User: My target is small ribosomal subunit protein uS8c from Gnetum parvifolium: MDTITNLITSIKNAYMVKKQTVRVNATRINENFGRILLQEGFIRNIREHKDGQKFFLIFTLKYRKRGEKIITLKRISRPGWRIYSDFPKIPKVLGGMGIVILFTSQGIMTDREARKKKIGGELLCFVW

The starting nanobody is: EVQLVESGGGLVQAGGSLRLSCVASGITISDDILAWYRQPPGNERDWVATIVEGITFYADSVKGRFTVSRDNAKNTLYLQMNSLEPEDTATYYCWDLDYNIWGQGTLVTVSS

Here is the predicted structure of the unmutated complex.
Amino acid sequence: MDTITNLITSIKNAYMVKKQTVRVNATRINENFGRILLQEGFIRNIREHKDGQKFFLIFTLKYRKRGEKIITLKRISRPGWRIYSDFPKIPKVLGGMGIVILFTSQGIMTDREARKKKIGGELLCFVW
Amino acid sequence: EVQLVESGGGLVQAGGSLRLSCVASGITISDDILAWYRQPPGNERDWVATIVEGITFYADSVKGRFTVSRDNAKNTLYLQMNSLEPEDTATYYCWDLDYNIWGQGTLVTVSS
Repeated sequence: MDTITNLITSIKNAYMVKKQTVRVNATRINENFGRILLQEGFIRNIREHKDGQKFFLIFTLKYRKRGEKIITLKRISRPGWRIYSDFPKIPKVLGGMGIVILFTSQGIMTDREARKKKIGGELLCFVW
Repeated sequence: EVQLVESGGGLVQAGGSLRLSCVASGITISDDILAWYRQPPGNERDWVATIVEGITFYADSVKGRFTVSRDNAKNTLYLQMNSLEPEDTATYYCWDLDYNIWGQGTLVTVSS
């Protein structure tokens, strides 16, 4: 959970100062979260970068024509208050225009993927 | 003891208006992602509107006719429904994404 909070904060801060990229630790969680953002079109690219003996992920951020951010993230589940949903109760948010990222027994995935696989999980983040 | 309770539903003629309320208890909804859904008779639950961080989103079928709003002092979510059509007939539910809880629903019937 701290890892997800740090990741979301890093992305939000990078957008706030209009950076072209954001660097995060190359963890499995960060990689899977970033791949969802890439797959859903919220970021432009992911690449790995080695700095010394540590590996990092570099996310290339997307902006609208006027320089506005194209992504908003809101954390749902918190360390003191975990939020869960079974697969048939995972509702579409914004009619499917936004996504919910879940932590499931099969890894981090979108609400759409969780419904398709008929599994539930912890609601991590709403992205729109 | 956490619950959402919808009210304000009823029978109305086409072209009329209704205001739905969703009162939260046991939680504070002031910063939550909140939404209205509706379930027409014999159909699946459809998304209607969402409010998050003061920004509102609407399904195409209700855009321009429905308005979602929140009164934090009353811990209440609203749905103002104008220019109602018979196709708007449904049970309307409020949903709090942050807690993943639903209300019991309030029936809206729009007669022609």

How does it sit on the target?

Reply: The prediction cannot place it reliably. All structures and binding outcomes here are computed, with no experiment behind them. Numbering runs sequentially along each chain, rather than by an antibody scheme, and every swap is in the nanobody.

User: What does Tyr99Phe do in CDR3?

Reply: It ranks about level with the start, which remains the baseline. The swap removes a hydroxyl and keeps the aromatic ring, and the placement stays uncertain.

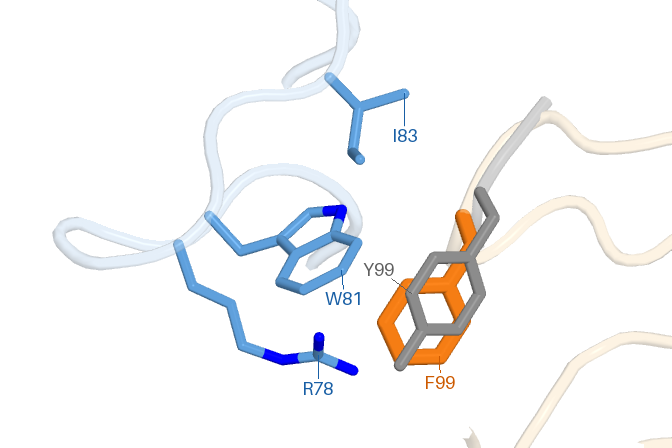
Tyr99Phe, with the old side chain in gray, the new one in orange, and target Arg78, Trp81 and Ile83 in blue. These views use one predicted model apiece and draw its polar contacts as dashes; the text goes by what most predictions agree on, which may be fewer bonds.

User: And Leu97Asn, in the same loop?

Reply: This variant scores below the baseline. A polar amide replaces a hydrophobic side chain, but neither design has a dependable pose to explain the drop.

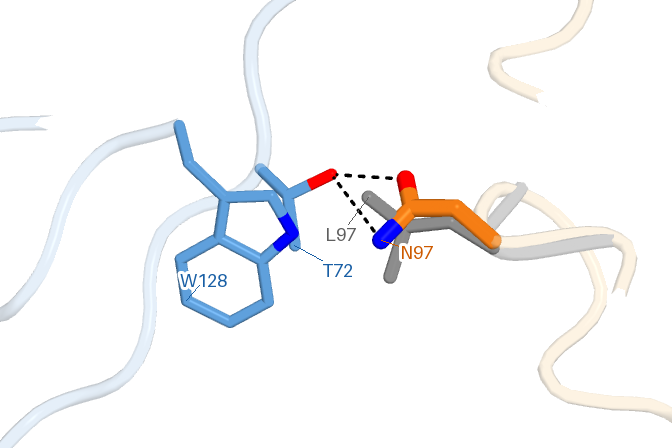
Leu97Asn with target Thr72 and Trp128, the old binder laid onto the new pose.

User: What about Leu97Arg?

Reply: It also ranks lower, again without trustworthy contacts. Since both an amide and a positive charge lose to leucine, position 97 may prefer a nonpolar side chain.

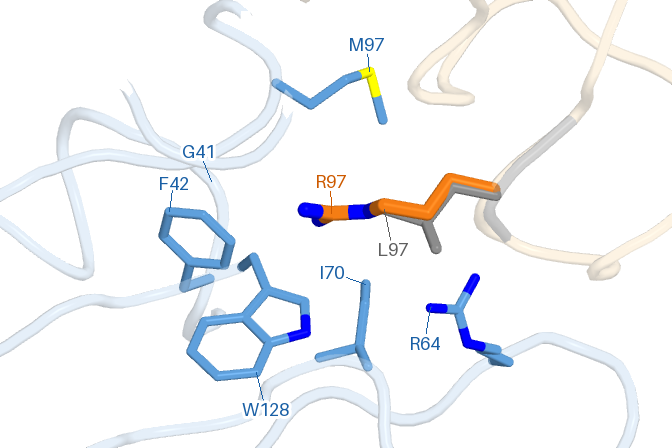
Leu97Arg with target Phe42, Arg64, Ile70 and Trp128, the old binder laid onto the new pose.

User: How does Glu53Gly fare in CDR2?

Reply: It is predicted to bind more tightly and becomes the baseline. The nanobody now takes a defined pose, although Gly53 has no consistent contact with the target. Removing the charge or freeing the loop's backbone may help its neighbors settle.

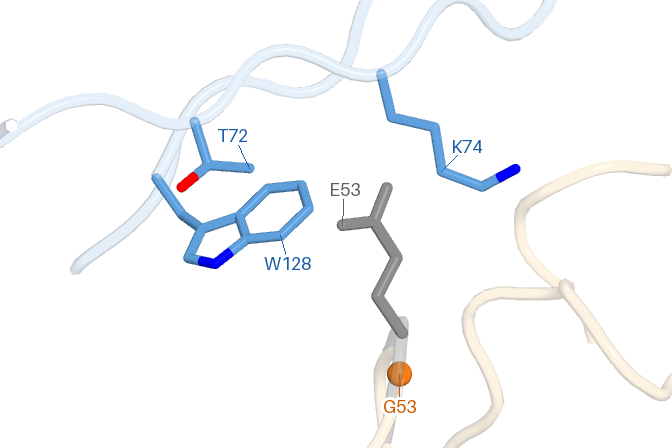
Glu53Gly with target Thr72, Lys74 and Trp128.

User: What comes of Thr50Ile+Leu97Val+Asp98Met?

Reply: The calculation strongly disfavors it. In the baseline, CDR2's Thr50 rests on target Leu94, Leu97 lies against target Ile76 and Phe126, and Asp98 forms a salt bridge with target Lys74. Methionine cannot keep that charge pair and valine has less reach than leucine. The pose becomes uncertain, though no single swap can be blamed.

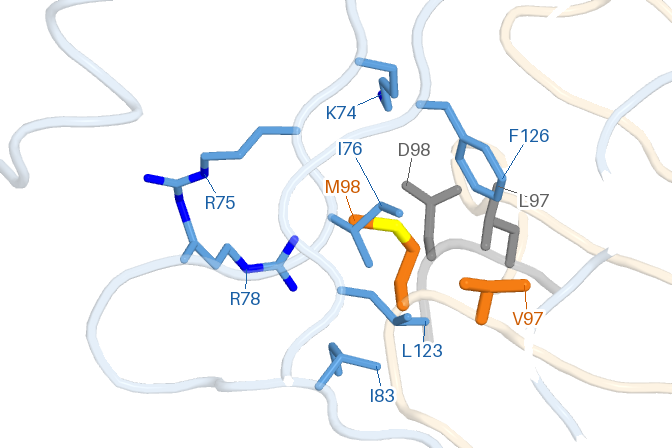
Leu97Val+Asp98Met with target Lys74, Ile76 and Phe126.

User: And Thr50Val+Val52Trp+Trp95Phe?

Reply: This is expected to be a much weaker binder. Beforehand, Thr50 meets target Leu94, Val52 meets target Trp128, and CDR3's Trp95 covers target Pro91 and Val93; afterward, no clear pose remains. Crowding at 52, a smaller ring at 95 or the missing hydroxyl at 50 could each contribute.

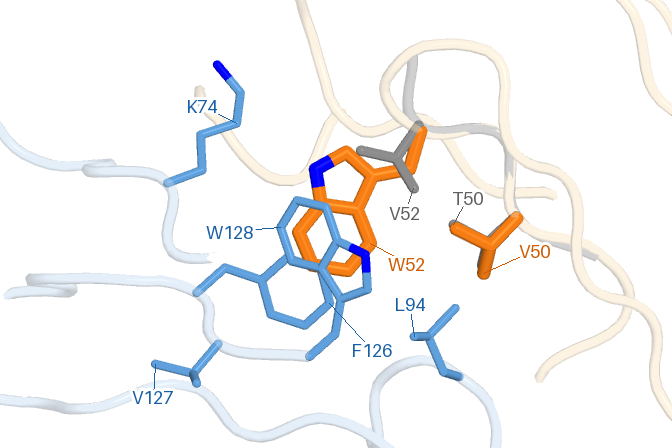
Val52Trp+Thr50Val with target Leu94, Phe126 and Trp128, the variant laid onto the earlier design's pose.

User: What does Asn100His do in CDR3?

Reply: It scores above the baseline and is carried forward. Asn100 hydrogen-bonds to the target's Tyr84 backbone and Ser85, and touches its Leu123. Histidine gives up the backbone bond but keeps the one to Ser85, while nestling against target Ser85, Lys89, Ile90 and Leu123. Its ring probably fills this site better while still offering a polar nitrogen.

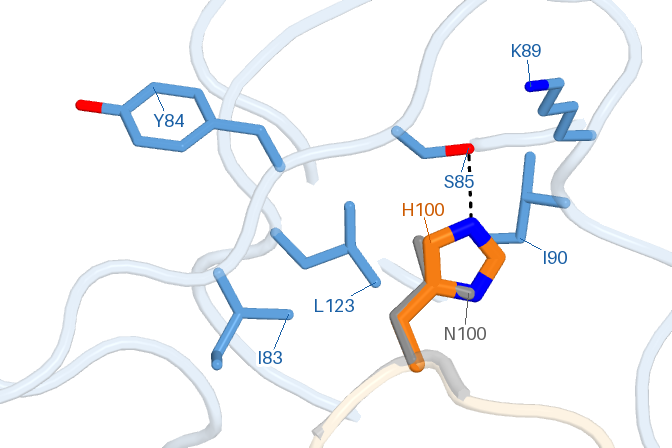
Asn100His with target Tyr84, Ser85, Lys89, Ile90 and Leu123.

User: How about Val52Leu?

Reply: It ranks far lower, so valine stays. Both side chains lean on target Trp128, and the contacts do not explain the loss.

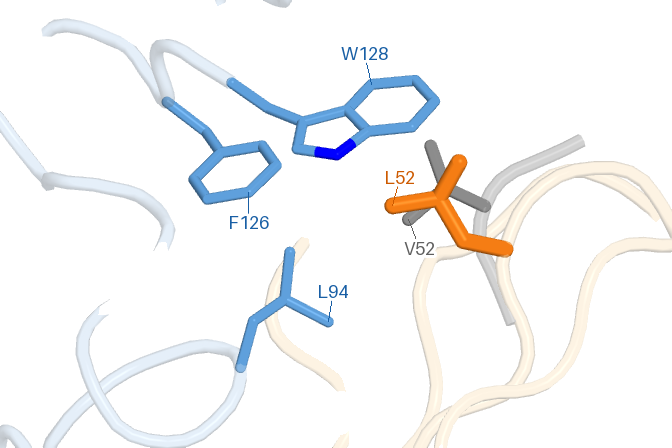
Val52Leu with target Leu94, Phe126 and Trp128.

User: What happens with Asp31Glu+Phe57Val+Tyr99Met?

Reply: The variant is predicted to bind much more weakly and cannot be placed reliably. In the baseline, CDR1's Asp31 makes a backbone hydrogen bond with target Lys74, CDR2's Phe57 contacts target Leu94, and Tyr99 lies against target Trp81. Removing two aromatic rings plausibly costs packing, but their effects cannot be separated from that of the longer acid.

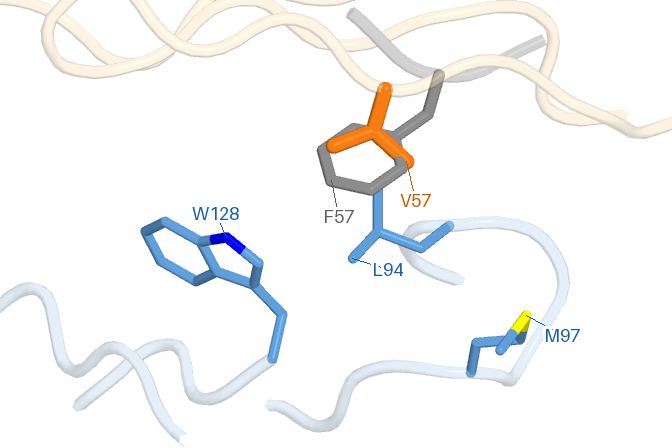
Phe57Val with target Leu94, Met97 and Trp128.

User: And Asp31Tyr+Asp98Ile+His100Met?

Reply: It scores far below the baseline, with no settled pose. Both aspartates ordinarily engage target Lys74, and His100 bonds to target Ser85. Losing the salt bridge at 98 and the polar ring at 100 may matter, as may the added bulk at 31.

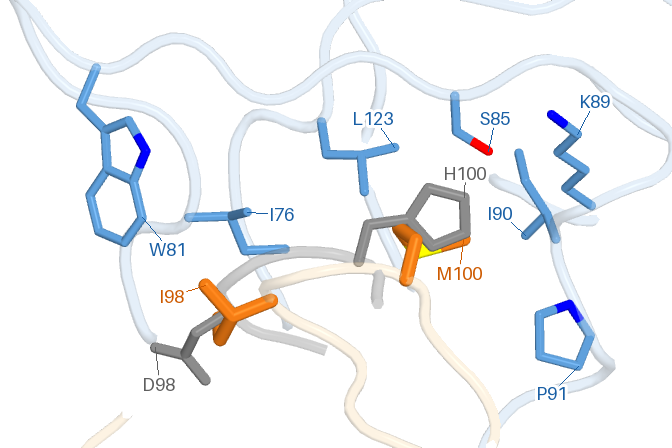
His100Met+Asp98Ile with target Ile76, Ser85, Lys89 and Leu123.

User: What about His100Asp alone?

Reply: It is heavily disfavored by the calculation, and the placement turns unreliable. Aspartate might seem a partner for target Lys89, but it is shorter than histidine and would probably put a charge beside the target's hydrophobic Ile90 and Leu123.

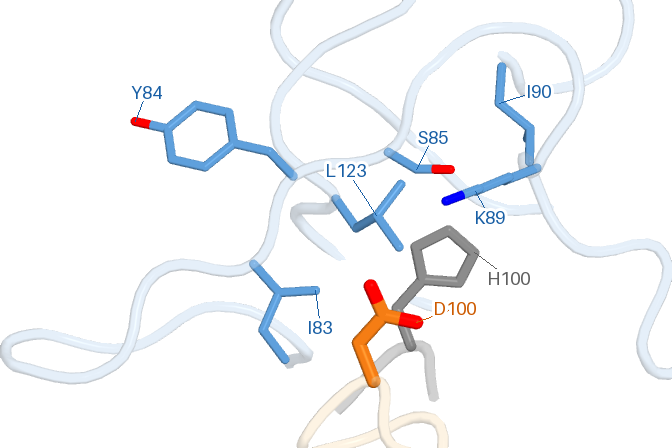
His100Asp with target Ser85, Lys89, Ile90 and Leu123.

User: And His100Met alone?

Reply: That ranks far lower too, leaving the pose unresolved. Methionine offers nonpolar bulk but is a poor substitute in the hydrogen bond to target Ser85. The site seems to need a flat shape or a polar partner as well as volume.

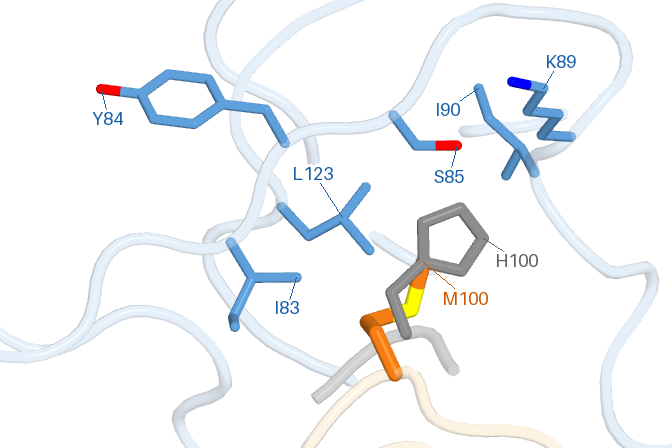
His100Met with target Ile83, Ser85, Ile90 and Leu123.

User: How does Asp31Phe+Asp98Ile+His100Glu fare?

Reply: A much weaker binder is expected. The swaps replace both acids that contact target Lys74 and exchange the ring beside target Ser85 for a flexible acid. No dependable pose survives, which fits the other losses at 100 without isolating a cause.

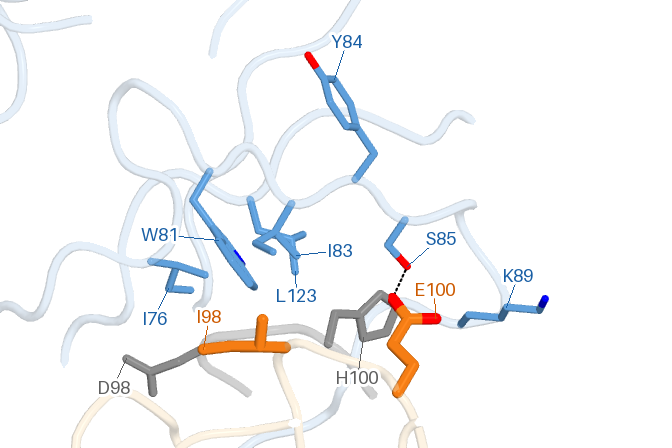
His100Glu+Asp98Ile with target Ile76, Ser85, Lys89 and Leu123.

User: What about Val52Leu+Phe57Lys+His100Asn?

Reply: It scores far below the baseline, and its contacts are uncertain. Leu52 repeats a costly swap beside target Trp128, lysine puts a charge where Phe57 meets target Leu94, and Asn100 undoes the earlier gain near target Ser85. Any of them could contribute.

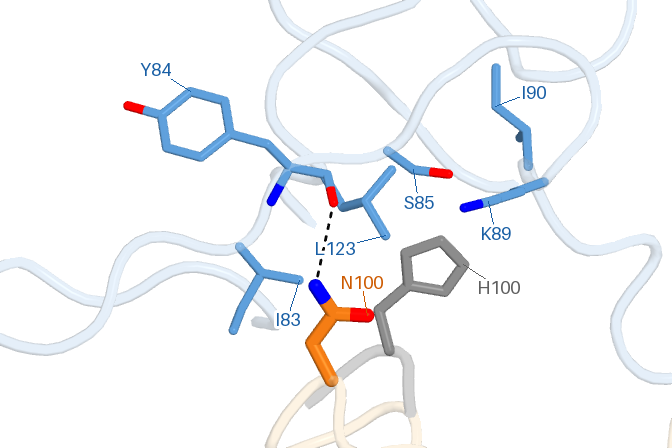
His100Asn with target Tyr84, Ser85, Ile90 and Leu123.

User: What happens with Ile33Val+Gly54Asp+Tyr99Phe?

Reply: The calculation favors it, making it the new baseline. In CDR1, Ile33 touches target Lys74 and Phe126, whereas the smaller valine keeps only Phe126. Position 54 has no regular target contact before or after, and Phe99 preserves tyrosine's packing against target Trp81. Framework Trp102 gains a hydrogen bond to the backbone of target Lys89, suggesting a subtle reseating that cannot be credited to one swap.

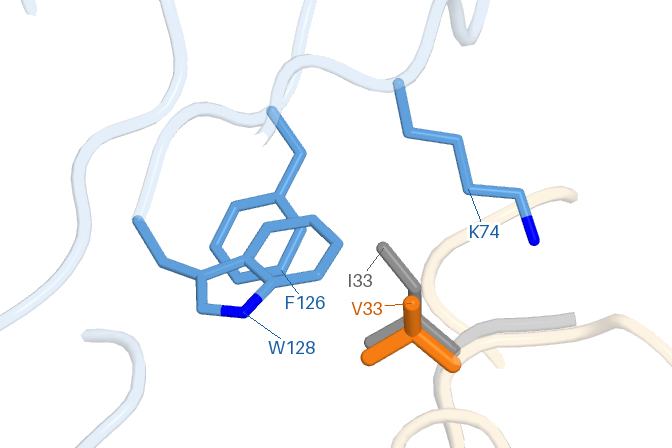
Ile33Val with target Lys74, Phe126 and Trp128.

User: And Asp31Lys+Leu97Met+Phe99Ile?

Reply: This one is predicted to bind far more weakly, and its pose is unclear. Lys31 would bring a like charge toward target Lys74, Met97 alters the shape fitted against target Ile76 and Phe126, and Ile99 removes the ring beside target Trp81. Each is a plausible cost.

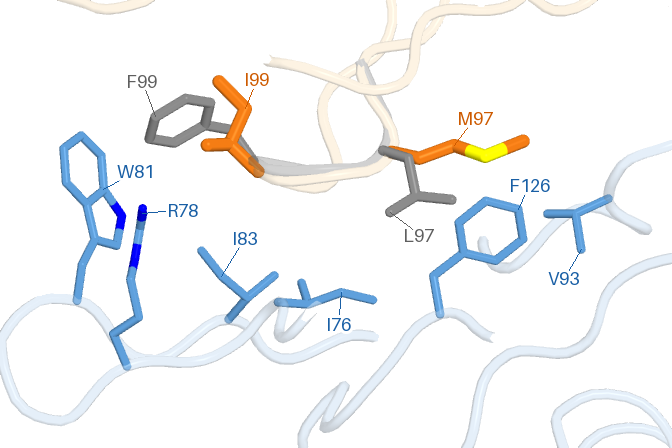
Leu97Met+Phe99Ile with target Ile76, Trp81 and Phe126, the variant laid onto the earlier design's pose.

User: What comes of Asp31Asn+Val52Leu+Ile55Gln?

Reply: It ranks higher, and all three swaps join the baseline. Asn31 retains the backbone hydrogen bond with target Lys74, Leu52 reaches target Phe126 as well as Trp128, and CDR2's Gln55 grazes that tryptophan, where isoleucine has no consistent contact. CDR3 adds packing too: Leu97 with target Val93, Phe99 with target Arg78, and His100 with target Ile83.

Val52Leu alone is a large loss on an earlier baseline, so its effect appears to depend on its surroundings. The smaller Val33 may leave it room near target Phe126, or the accompanying swaps may compensate.

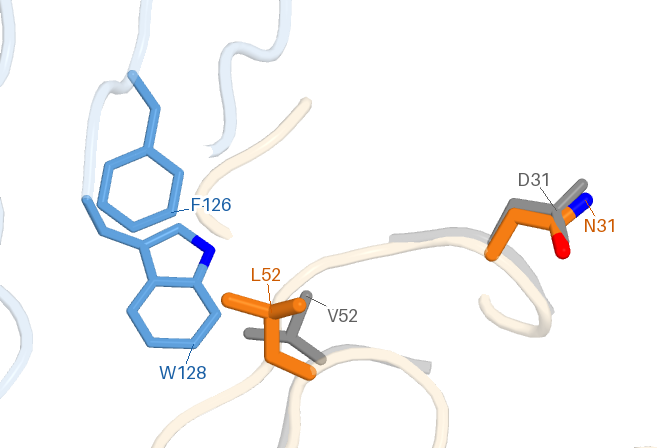
Val52Leu+Asp31Asn with target Phe126 and Trp128.

User: What does Phe99Val do?

Reply: It scores below the baseline, so phenylalanine stays. Valine still touches target Trp81 but no longer reaches target Arg78, and the nanobody's Leu97 loses target Val93. The larger ring probably helps seat this stretch of CDR3.

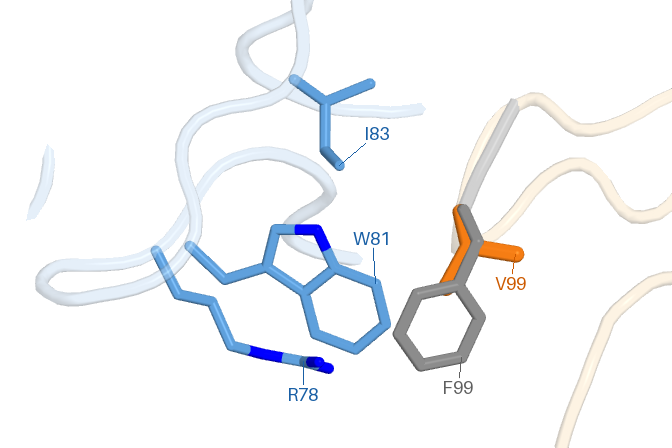
Phe99Val with target Arg78, Trp81 and Ile83.

User: Which design comes out best overall?

Reply: The one carrying Asp31Asn+Ile33Val+Val52Leu+Glu53Gly+Gly54Asp+Ile55Gln+Tyr99Phe+Asn100His. It ranks far higher than the start and has a confidently predicted interface.

Its sequence is: EVQLVESGGGLVQAGGSLRLSCVASGITISNDVLAWYRQPPGNERDWVATILGDQTFYADSVKGRFTVSRDNAKNTLYLQMNSLEPEDTATYYCWDLDFHIWGQGTLVTVSS

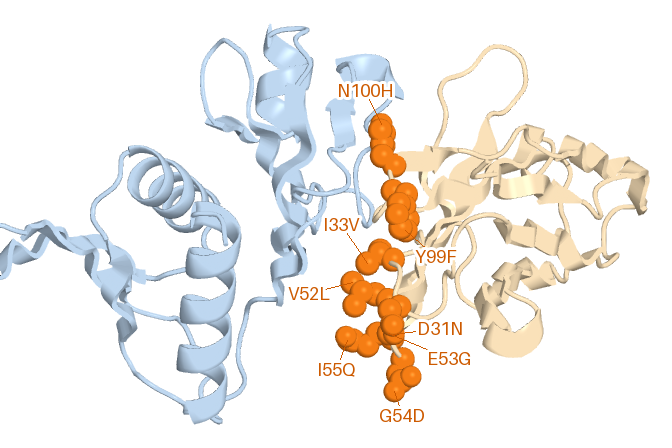
The whole final complex, with the target in pale blue, the binder in pale orange, and side chains that differ from the start as orange spheres.

User: So what does this target want from a binder?

Reply: The predictions favor broad hydrophobic packing with a few polar anchors. In CDR3, that means Trp95 over target Pro91 and Val93, Leu97 against target Ile76, Val93 and Phe126, and an aromatic ring at 99 beside target Arg78 and Trp81. Histidine at 100 is the best-supported preference, combining packing with a hydrogen bond to target Ser85. An acid at 98 pairs with target Lys74, though the evidence for 95 and 98 comes only from combined swaps.

Elsewhere, the nanobody's Val33, Leu52 and Phe57 cover the target's Phe126 and Trp128 patch, while its Trp47, Thr50 and Phe57 surround target Leu94. Framework Tyr37 and Trp102 flank target Pro91 and hydrogen-bond to nearby target backbone. Glycine is favored over glutamate at 53 despite lacking a steady contact.

The predictions argue against polar residues at 97, small side chains at 99, replacing His100, and combinations that remove Asp98 or Phe57. Extra bulk at 52 calls for care, since leucine is favored there only alongside other changes.